Interviewer: An arginine on one of the target's helices sits amid several binder side chains. The target is a lysozyme, or possibly one domain of it, from an unclassified Studiervirinae phage.

Target sequence: MKVKFKKREQTTKVILVSAQDDKGSRQLNMEARSGGSLHHGYHYVIRSDGTVEEGRAHDEVSSFRDKTAIYVRENHMCPPPPPSLVFDEWAGLEFVKMKEEDIG

Starting binder, a 92-residue minibinder: QKLNFEYVDADDLEYIWAPVAQEAKMIVKANPKLTKDQVMKKMMKFIDKMLDKFKAKNPELDEEDVEEAKKVLIEGLKEFVEQLFEERKKRQ

The predicted pose of the binder on its target:
């Protein structure tokens, strides 16, 4: 048996979470660990140069409230998410914008 | 649990992480002379204790499952201890 997060049973939306910094996946994990969580919980983290960093695996539930959502942490210097992040199965999904303070 | 039984839910490990992180913070702050390796050595006894509690709460887990959970916790702890040492240096 491996230690893995639960699989997401369905995907209904992509939540685009606005952020006012250029924190990467590593720094977000460091902050989460100091706050008592082992991982930050986002599926994808976008850097100021448009680089996409991975966090929670694509098919796993996030640590956040909506267990049917893919969570993407945006970067205020590089919105909207780059086309290379958009998967074919995302066609027709609802895209919802939220603030980081509201997702938890 | 709503989990596939082929995987241990990593969120169940998250509740163990908080006391592990707290203990590491206390050890590093109280013992400025200890090295990272010495801190890790002290923390291994604490992790074993926490894993005994985890195993007691999850009796269906075998030794292989517990060992995988331990590997995840140790990896996170190594990175966190490095972080704690780096943060302490910046305050000197």
């Amino acid at each position: 048996m491996k230690v893995k997060f639960k699989k997401r049973e369905q995907t209904t939306k992509v939540i685009l979470v606005s952020a006012q910094d250029d924190k990467g996946s590593r720094q977000l994990n460091m902050e989460a660990r100091s706050g008592g969580s082992l991982h930050h919980g986002y599926h994808y983290v976008i850097r100021s140069d448009g680089t996409v960093e991975e966090g929670r695996a694509h098919d796993e539930v996030s640590s956040f409230r909506d267990k049917t959502a893919i969570y993407v942490r945006e970067n205020h210097m590089c919105p909207p998410p780059p086309p290379s992040l958009v998967f074919d199965e995302w066609a027709g999904l609802e895209f919802v914008k939220m603030k980081e303070e509201d997702i938890g | 649990q709503k989990l596939n039984f082929e995987y241990v839910d990593a969120d169940d490990l998250e509740y163990i992480w908080a006391p592990v992180a707290q203990e590491a913070k206390m050890i590093v702050k109280a013992n400025p002379k200890l090295t990272k390796d010495q801190v890790m050595k002290k923390m291994m006894k604490f992790i074993d204790k926490m894993l005994d509690k985890f195993k007691a709460k999850n009796p269906e887990l075998d030794e292989e499952d517990v060992e995988e959970a331990k590997k995840v916790l140790i990896e996170g702890l190594k990175e966190f201890v490095e972080q704690l040492f780096e943060e302490r240096k910046k305050r000197q």

How do the two meet?

Designer: That arginine, Arg33, forms a salt bridge with the binder's Glu79 and lies against its Trp17 and Phe80. Nearby, the binder's opening loop pairs backbone to backbone with the target's first few residues. All structures and changes in binding here are computed predictions, with none measured in a lab.

Interviewer: Each trial mutates the working design, the best binder so far. What does Phe80 to Asn do, in helix 3?

Designer: It ranks lower. Phe80 rests against the target's Arg33 and Ser34, and with Asn the binder has no reliable placement. A small polar group probably cannot replace the ring's broad surface.

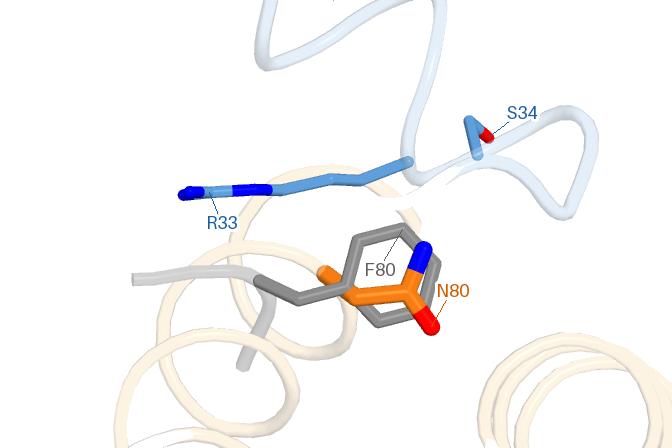
Phe80 to Asn beside Arg33 and Ser34, with the old side chain gray, the new one orange and target residues blue. These views use one predicted model apiece and draw its polar contacts as dashes; a bond that most other predictions lack is treated as absent in the text.

Interviewer: What about Glu79 to Asp with Glu82 to Gln?

Designer: Predicted affinity is lower. Glu79 pairs with the target's Arg33, while Glu82 only grazes its Arg26. One acid is shortened and the other neutralized, but the complex becomes too uncertain to show which matters.

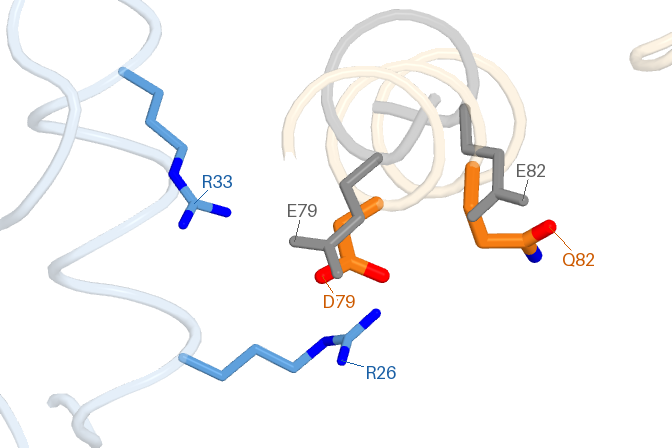
Glu79 to Asp and Glu82 to Gln, with the target's Arg26 and Arg33.

Interviewer: And Val72 to Ala with Phe80 to Trp?

Designer: The pair ranks lower, with no dependable pose. Ala offers less surface to the target's Val3 than Val72 does, and Trp may crowd its Arg33 and Ser34. Either could be responsible.

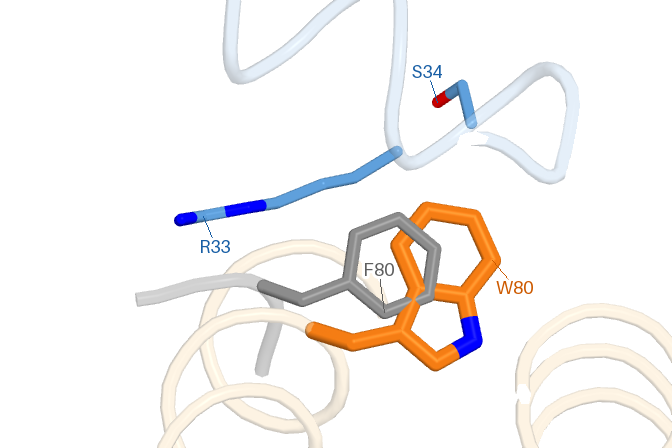
Phe80 to Trp near the target's Arg33 and Ser34.

Interviewer: In helix 1, how does Trp17 to Asp fare?

Designer: It is predicted to weaken binding, and the docking becomes uncertain. Trp17 covers the target's Arg33, Gly36, Ser37 and Leu38 and hydrogen-bonds to the Arg33 backbone. Asp has neither that breadth nor the ring's hydrogen-bond donor.

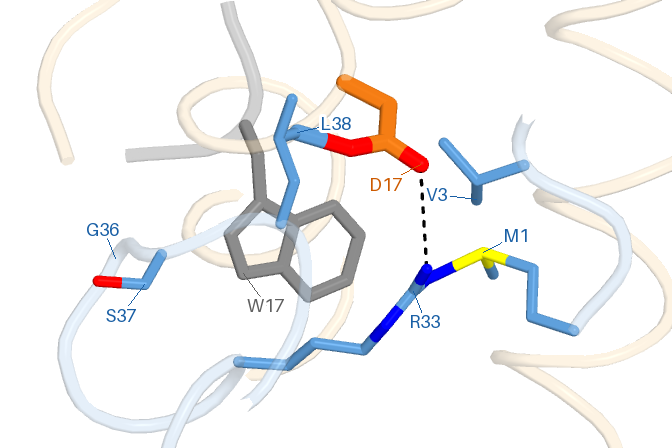
Trp17 to Asp, with target residues including Arg33, Gly36, Ser37 and Leu38.

Interviewer: What happens with Val8 to Trp, in the opening loop?

Designer: That ranks lower. Val8 makes backbone hydrogen bonds with the target's Lys2 and Lys4 and leans on its Val3. No clear pose emerges with Trp, whose bulk may disturb this close pairing.

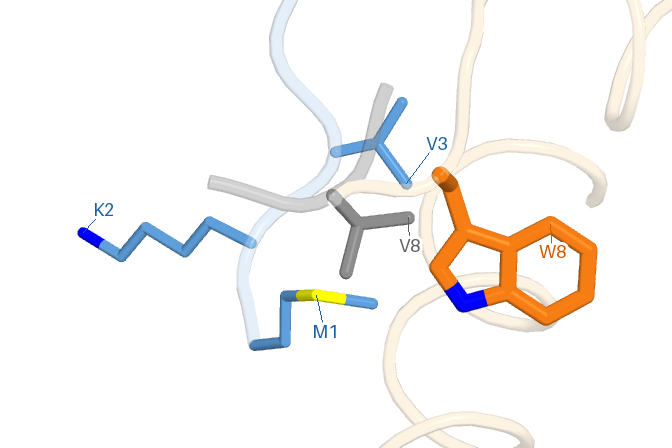
Val8 to Trp beside the target's Met1, Lys2 and Val3.

Interviewer: Suppose Val8 goes to Ile, along with Phe5 to Gly?

Designer: Predicted affinity is higher, and both mutations enter the working design. Ile8 keeps Val8's contacts and adds packing on the target's Met1. Branched like Val, it suits an extended backbone. The binder's Phe5 only brushes Met1, and Gly5 makes no lasting contact. The extra packing may help, but neither mutation is tested alone.

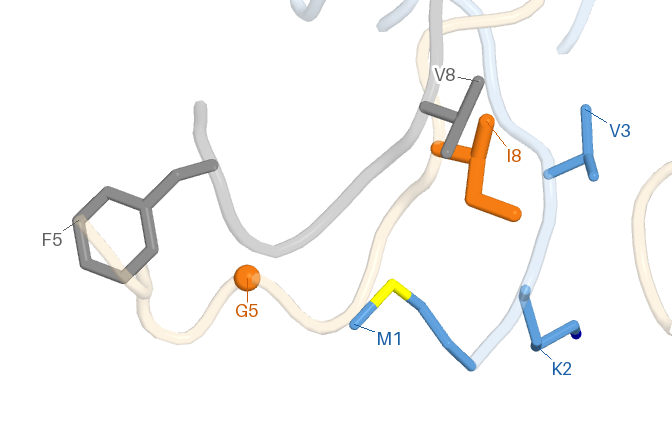
Val8 to Ile and Phe5 to Gly, with the target's Met1, Lys2 and Val3.

Interviewer: Where does Leu13 to Lys with Ala69 to Glu land?

Designer: Far lower in the ranking, without a trustworthy pose. Leu13 presses on the target's Val3, and Ala69 sits at that residue's fringe. Charges around a hydrophobic side chain are plausibly costly, though their effects can't be separated.

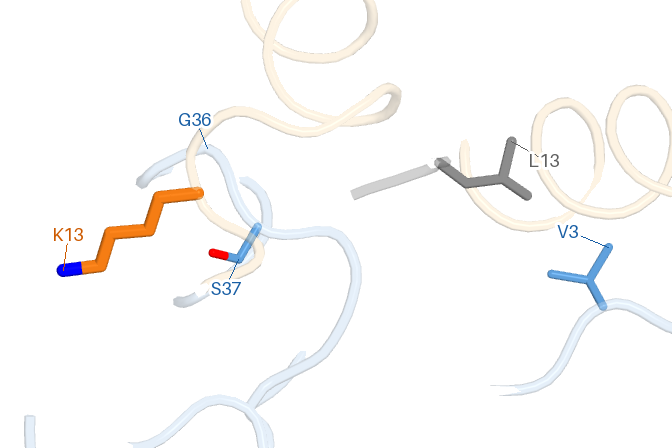
Leu13 to Lys, laid onto the earlier design's pose, near the target's Val3, Gly36 and Ser37.

Interviewer: How about Tyr7 to Gln with Lys25 to Asn?

Designer: Together they are predicted to weaken binding. Tyr7 lies along the target's Lys4, while Lys25, in helix 1, touches its Ser34 and hydrogen-bonds to that backbone. Losing either the ring or the lysine's reach might explain why the variant finds no convincing position.

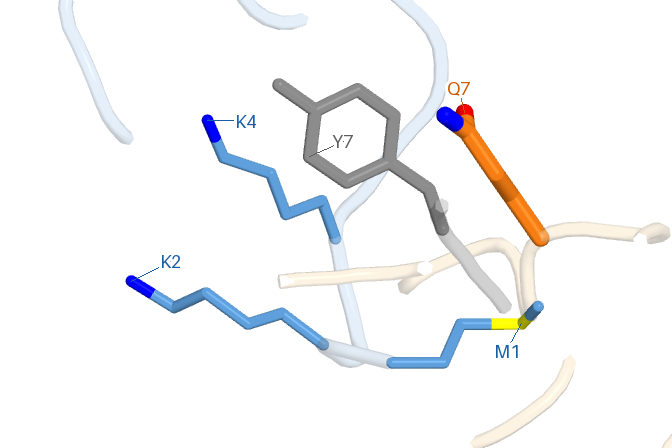
Tyr7 to Gln, laid onto the earlier design's pose, beside the target's Met1, Lys2 and Lys4.

Interviewer: What does Glu6 to Ala do in the loop?

Designer: It ranks lower. Glu6 only skims the target's Met1 and Lys2, and Ala makes no steady contact. Yet the binder's Ile8 loses its packing on Met1 and Val3 and its backbone bond to Lys2, so Glu6 may help position the loop.

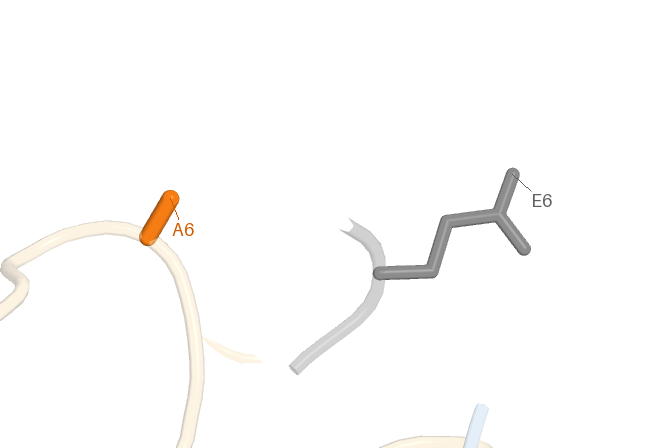
Glu6 to Ala, with the old binder laid onto the new pose and no target residue close enough to draw.

Interviewer: And Tyr7 to Asp with Ala10 to Ile, in helix 1?

Designer: Predicted affinity drops. Asp7 still touches the target's Lys4. Ile10 keeps Ala10's contact with the target's Phe5 but loses the packing and backbone bond with Lys4. The binder's Trp17 gains a bond to the Ser37 backbone, while its Ile8, Asp9 and Leu13 all lose contacts. Either mutation could be shifting the loop.

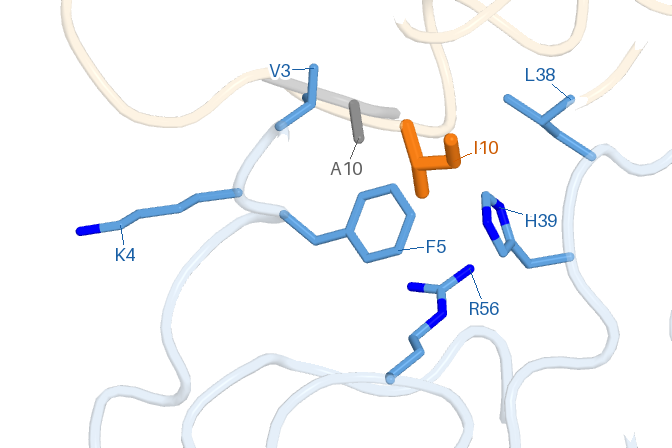
Ala10 to Ile, with target residues including Val3, Lys4, Phe5 and Leu38.

Interviewer: What about Tyr7 to Gly by itself?

Designer: It ranks lower. Packing on the target's Lys4 disappears, as do the binder's Ile8 backbone bonds to Lys2 and Lys4 and its contact with Met1. I infer that the ring steadies the pairing, while flexible Gly loosens it.

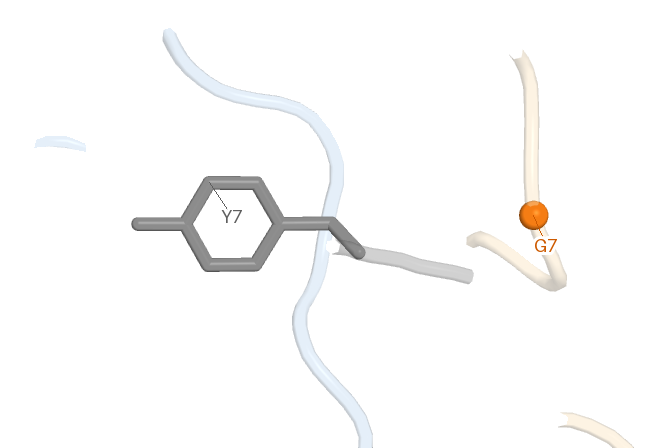
Tyr7 to Gly, with the old binder laid onto the new pose and no target residue within drawing range.

Interviewer: How does Asp11 to Trp fare, in helix 1?

Designer: The prediction is weaker binding. Trp keeps Asp11's contact with the target's Phe5 and reaches its Ser63, but the binder's Asp9 loses its salt bridge to Lys6. The added surface apparently doesn't make up for removing an acid near basic target residues.

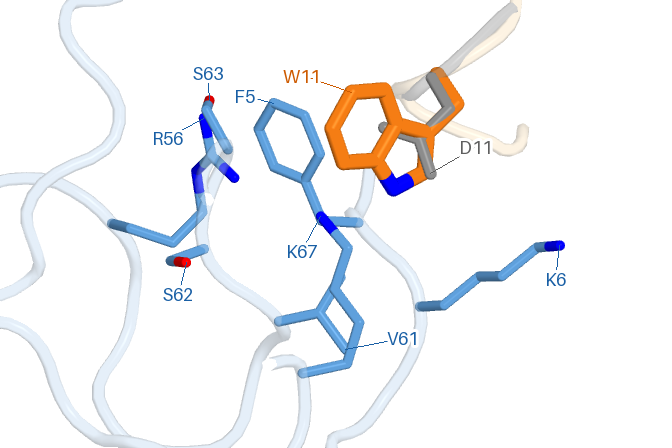
Asp11 to Trp, with target residues including Phe5, Lys6, Arg56 and Ser63.

Interviewer: Along the same helix, what about Glu14 to Asn?

Designer: It ranks far higher and joins the working design. Glu14 touches the target's Phe5 and Leu38 and hydrogen-bonds to Leu38 and His39. Asn keeps the Leu38 backbone bond and settles against Ser37. Elsewhere, the binder's Asp11 gains a salt bridge to Arg56, its Lys25 trades packing on Ser34 for a hydrogen bond, and its Ala10 and Gln83 lose some contact. A shorter, neutral side chain may fit this target loop better, though the contacts don't explain so large a gain.

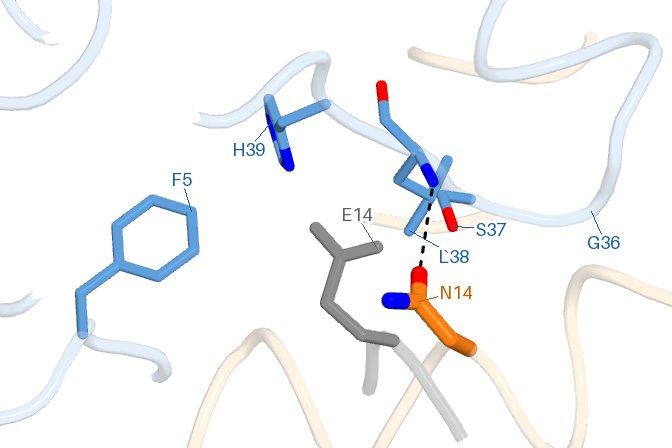
Glu14 to Asn beside the target's Phe5, Gly36, Ser37, Leu38 and His39.

Interviewer: What comes of Ala10 to Leu with Glu68 to Asp, in helix 3?

Designer: Predicted affinity is lower. Leu10 retains Ala10's contacts and adds packing on the target's Lys4. Asp68, like Glu68, hardly reaches the target's first residues. The contacts leave this decline unexplained.

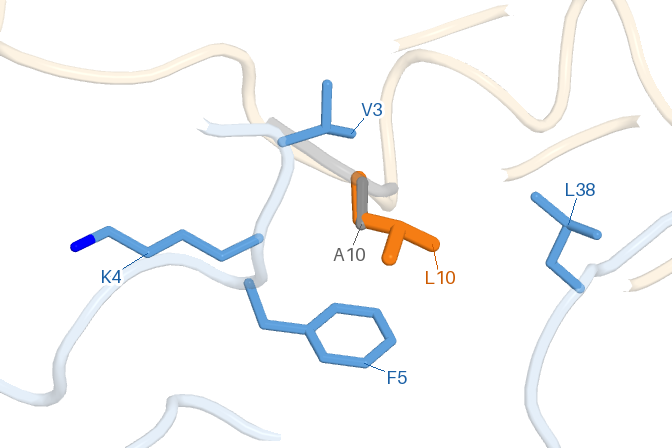
Ala10 to Leu near the target's Val3, Lys4, Phe5 and Leu38.

Interviewer: And Ala10 to Ile alone?

Designer: That ranks far lower. Ile touches the target's Val3 and Phe5 but loses the backbone bond to Lys4, and the binder's Ala18 comes away from Gly36. Ile branches right beside the backbone, which may prevent the close approach that Ala and Leu allow.

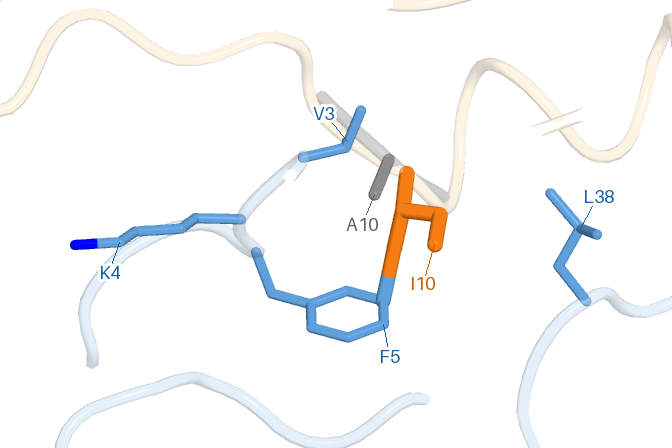
Ala10 to Ile near the target's Val3, Lys4, Phe5 and Leu38.

Interviewer: In helix 3, what does Gln83 to Trp do?

Designer: It is predicted to strengthen binding and is carried forward. Gln83 rests on the target's Met30, whereas Trp covers both Met30 and Gln27 and hydrogen-bonds to the latter. The binder's Gly76 gains a backbone bond to Arg33, its Glu79 reaches Met30, and its Glu86 pairs with Arg26. The ring seems to seat the two helices together.

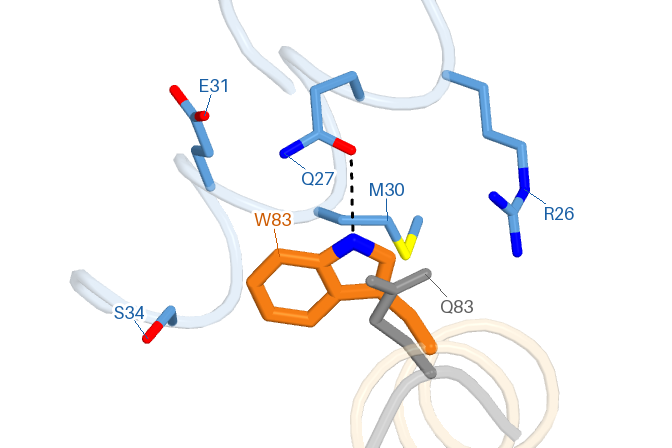
Gln83 to Trp, with the target's Arg26, Gln27, Met30, Glu31 and Ser34.

Interviewer: How about Glu68 to Arg with Glu79 to Lys?

Designer: Predicted affinity is far lower. In the working design, Glu68 forms a salt bridge with the target's Lys2, and Glu79 with its Arg33. Both vanish, along with backbone bonds from the binder's Ile8 and Ala10. Charge repulsion is a likely cause, though each mutation's share is unknown.

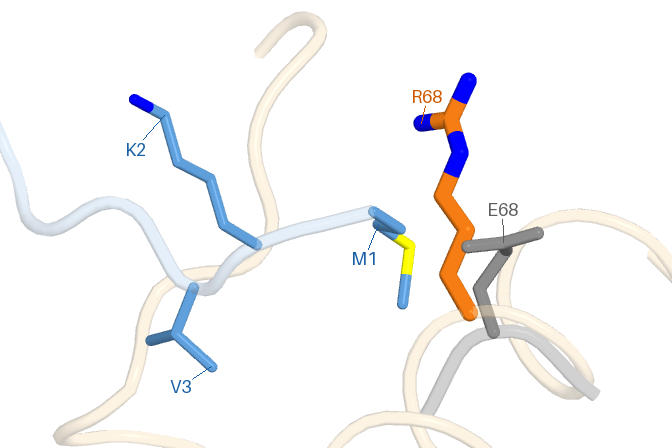
Glu68 to Arg beside the target's Met1, Lys2 and Val3.

Interviewer: What about Glu79 to Asp on its own?

Designer: It ranks about the same, so Glu stays. Asp preserves the salt bridge to the target's Arg33 and the packing on Met30. The earlier decline with this mutation may therefore reflect the accompanying Glu82 to Gln, or the different design it was made in.

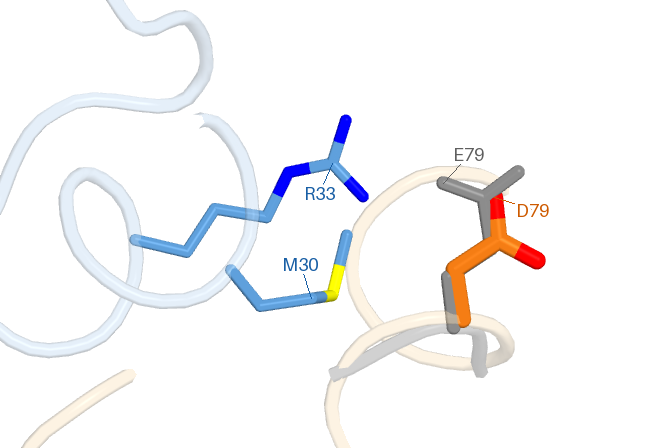
Glu79 to Asp with the target's Met30 and Arg33.

Interviewer: And Trp83 to Tyr?

Designer: Predicted affinity is essentially unchanged, and Trp remains. Tyr gives up packing on the target's Gln27 but still hydrogen-bonds to it and covers Met30. Either polar aromatic appears to serve.

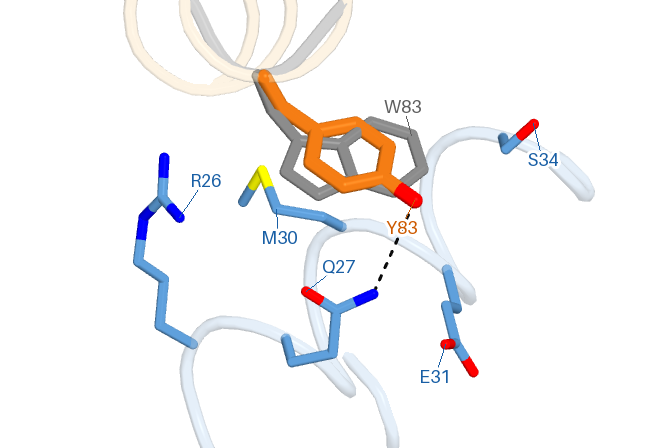
Trp83 to Tyr, with the target's Arg26, Gln27, Met30, Glu31 and Ser34.

Interviewer: Which design comes out best overall?

Designer: The one carrying Phe5 to Gly, Val8 to Ile, Glu14 to Asn and Gln83 to Trp. It ranks far higher than the start, and its predicted interface is confident.

Final sequence: QKLNGEYIDADDLNYIWAPVAQEAKMIVKANPKLTKDQVMKKMMKFIDKMLDKFKAKNPELDEEDVEEAKKVLIEGLKEFVEWLFEERKKRQ

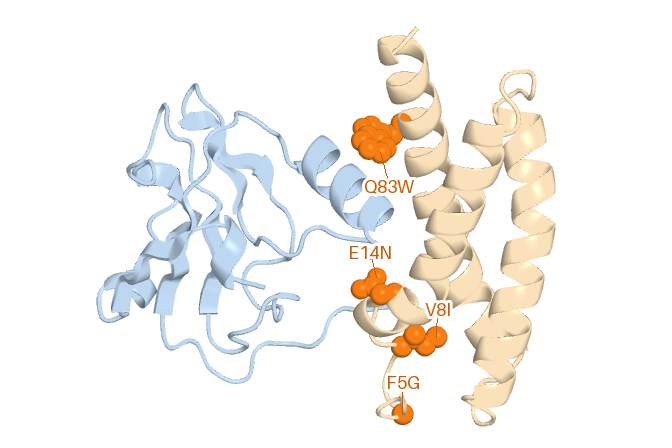
The whole final complex, with the target pale blue, the binder pale orange and side chains that differ from the start as orange spheres.

Interviewer: So what does this target want from a binder?

Designer: Along the target's first residues, the predictions favor close backbone pairing, with Tyr at binder position 7, a branched hydrophobe such as Ile at 8 and small Ala at 10. They also favor keeping the binder's Glu6 and Asp11 and, more tentatively, hydrophobic residues at 13 and 72 against the target's Val3.

Around the target's Arg33 and the following loop, they favor the binder's Trp17 and Phe80, with short, neutral Asn at 14. Binder position 83 suits Trp or Tyr over the target's Met30. Acids at 68 and 79 complement its Lys2 and Arg33, and either Glu or Asp serves at 79.

The predictions argue against Gly at binder position 7, Trp at 8 or 11, Ile at 10, small polar replacements at 17 or 80, and paired changes that put charges around the target's Val3 or positive residues opposite its Lys2 and Arg33.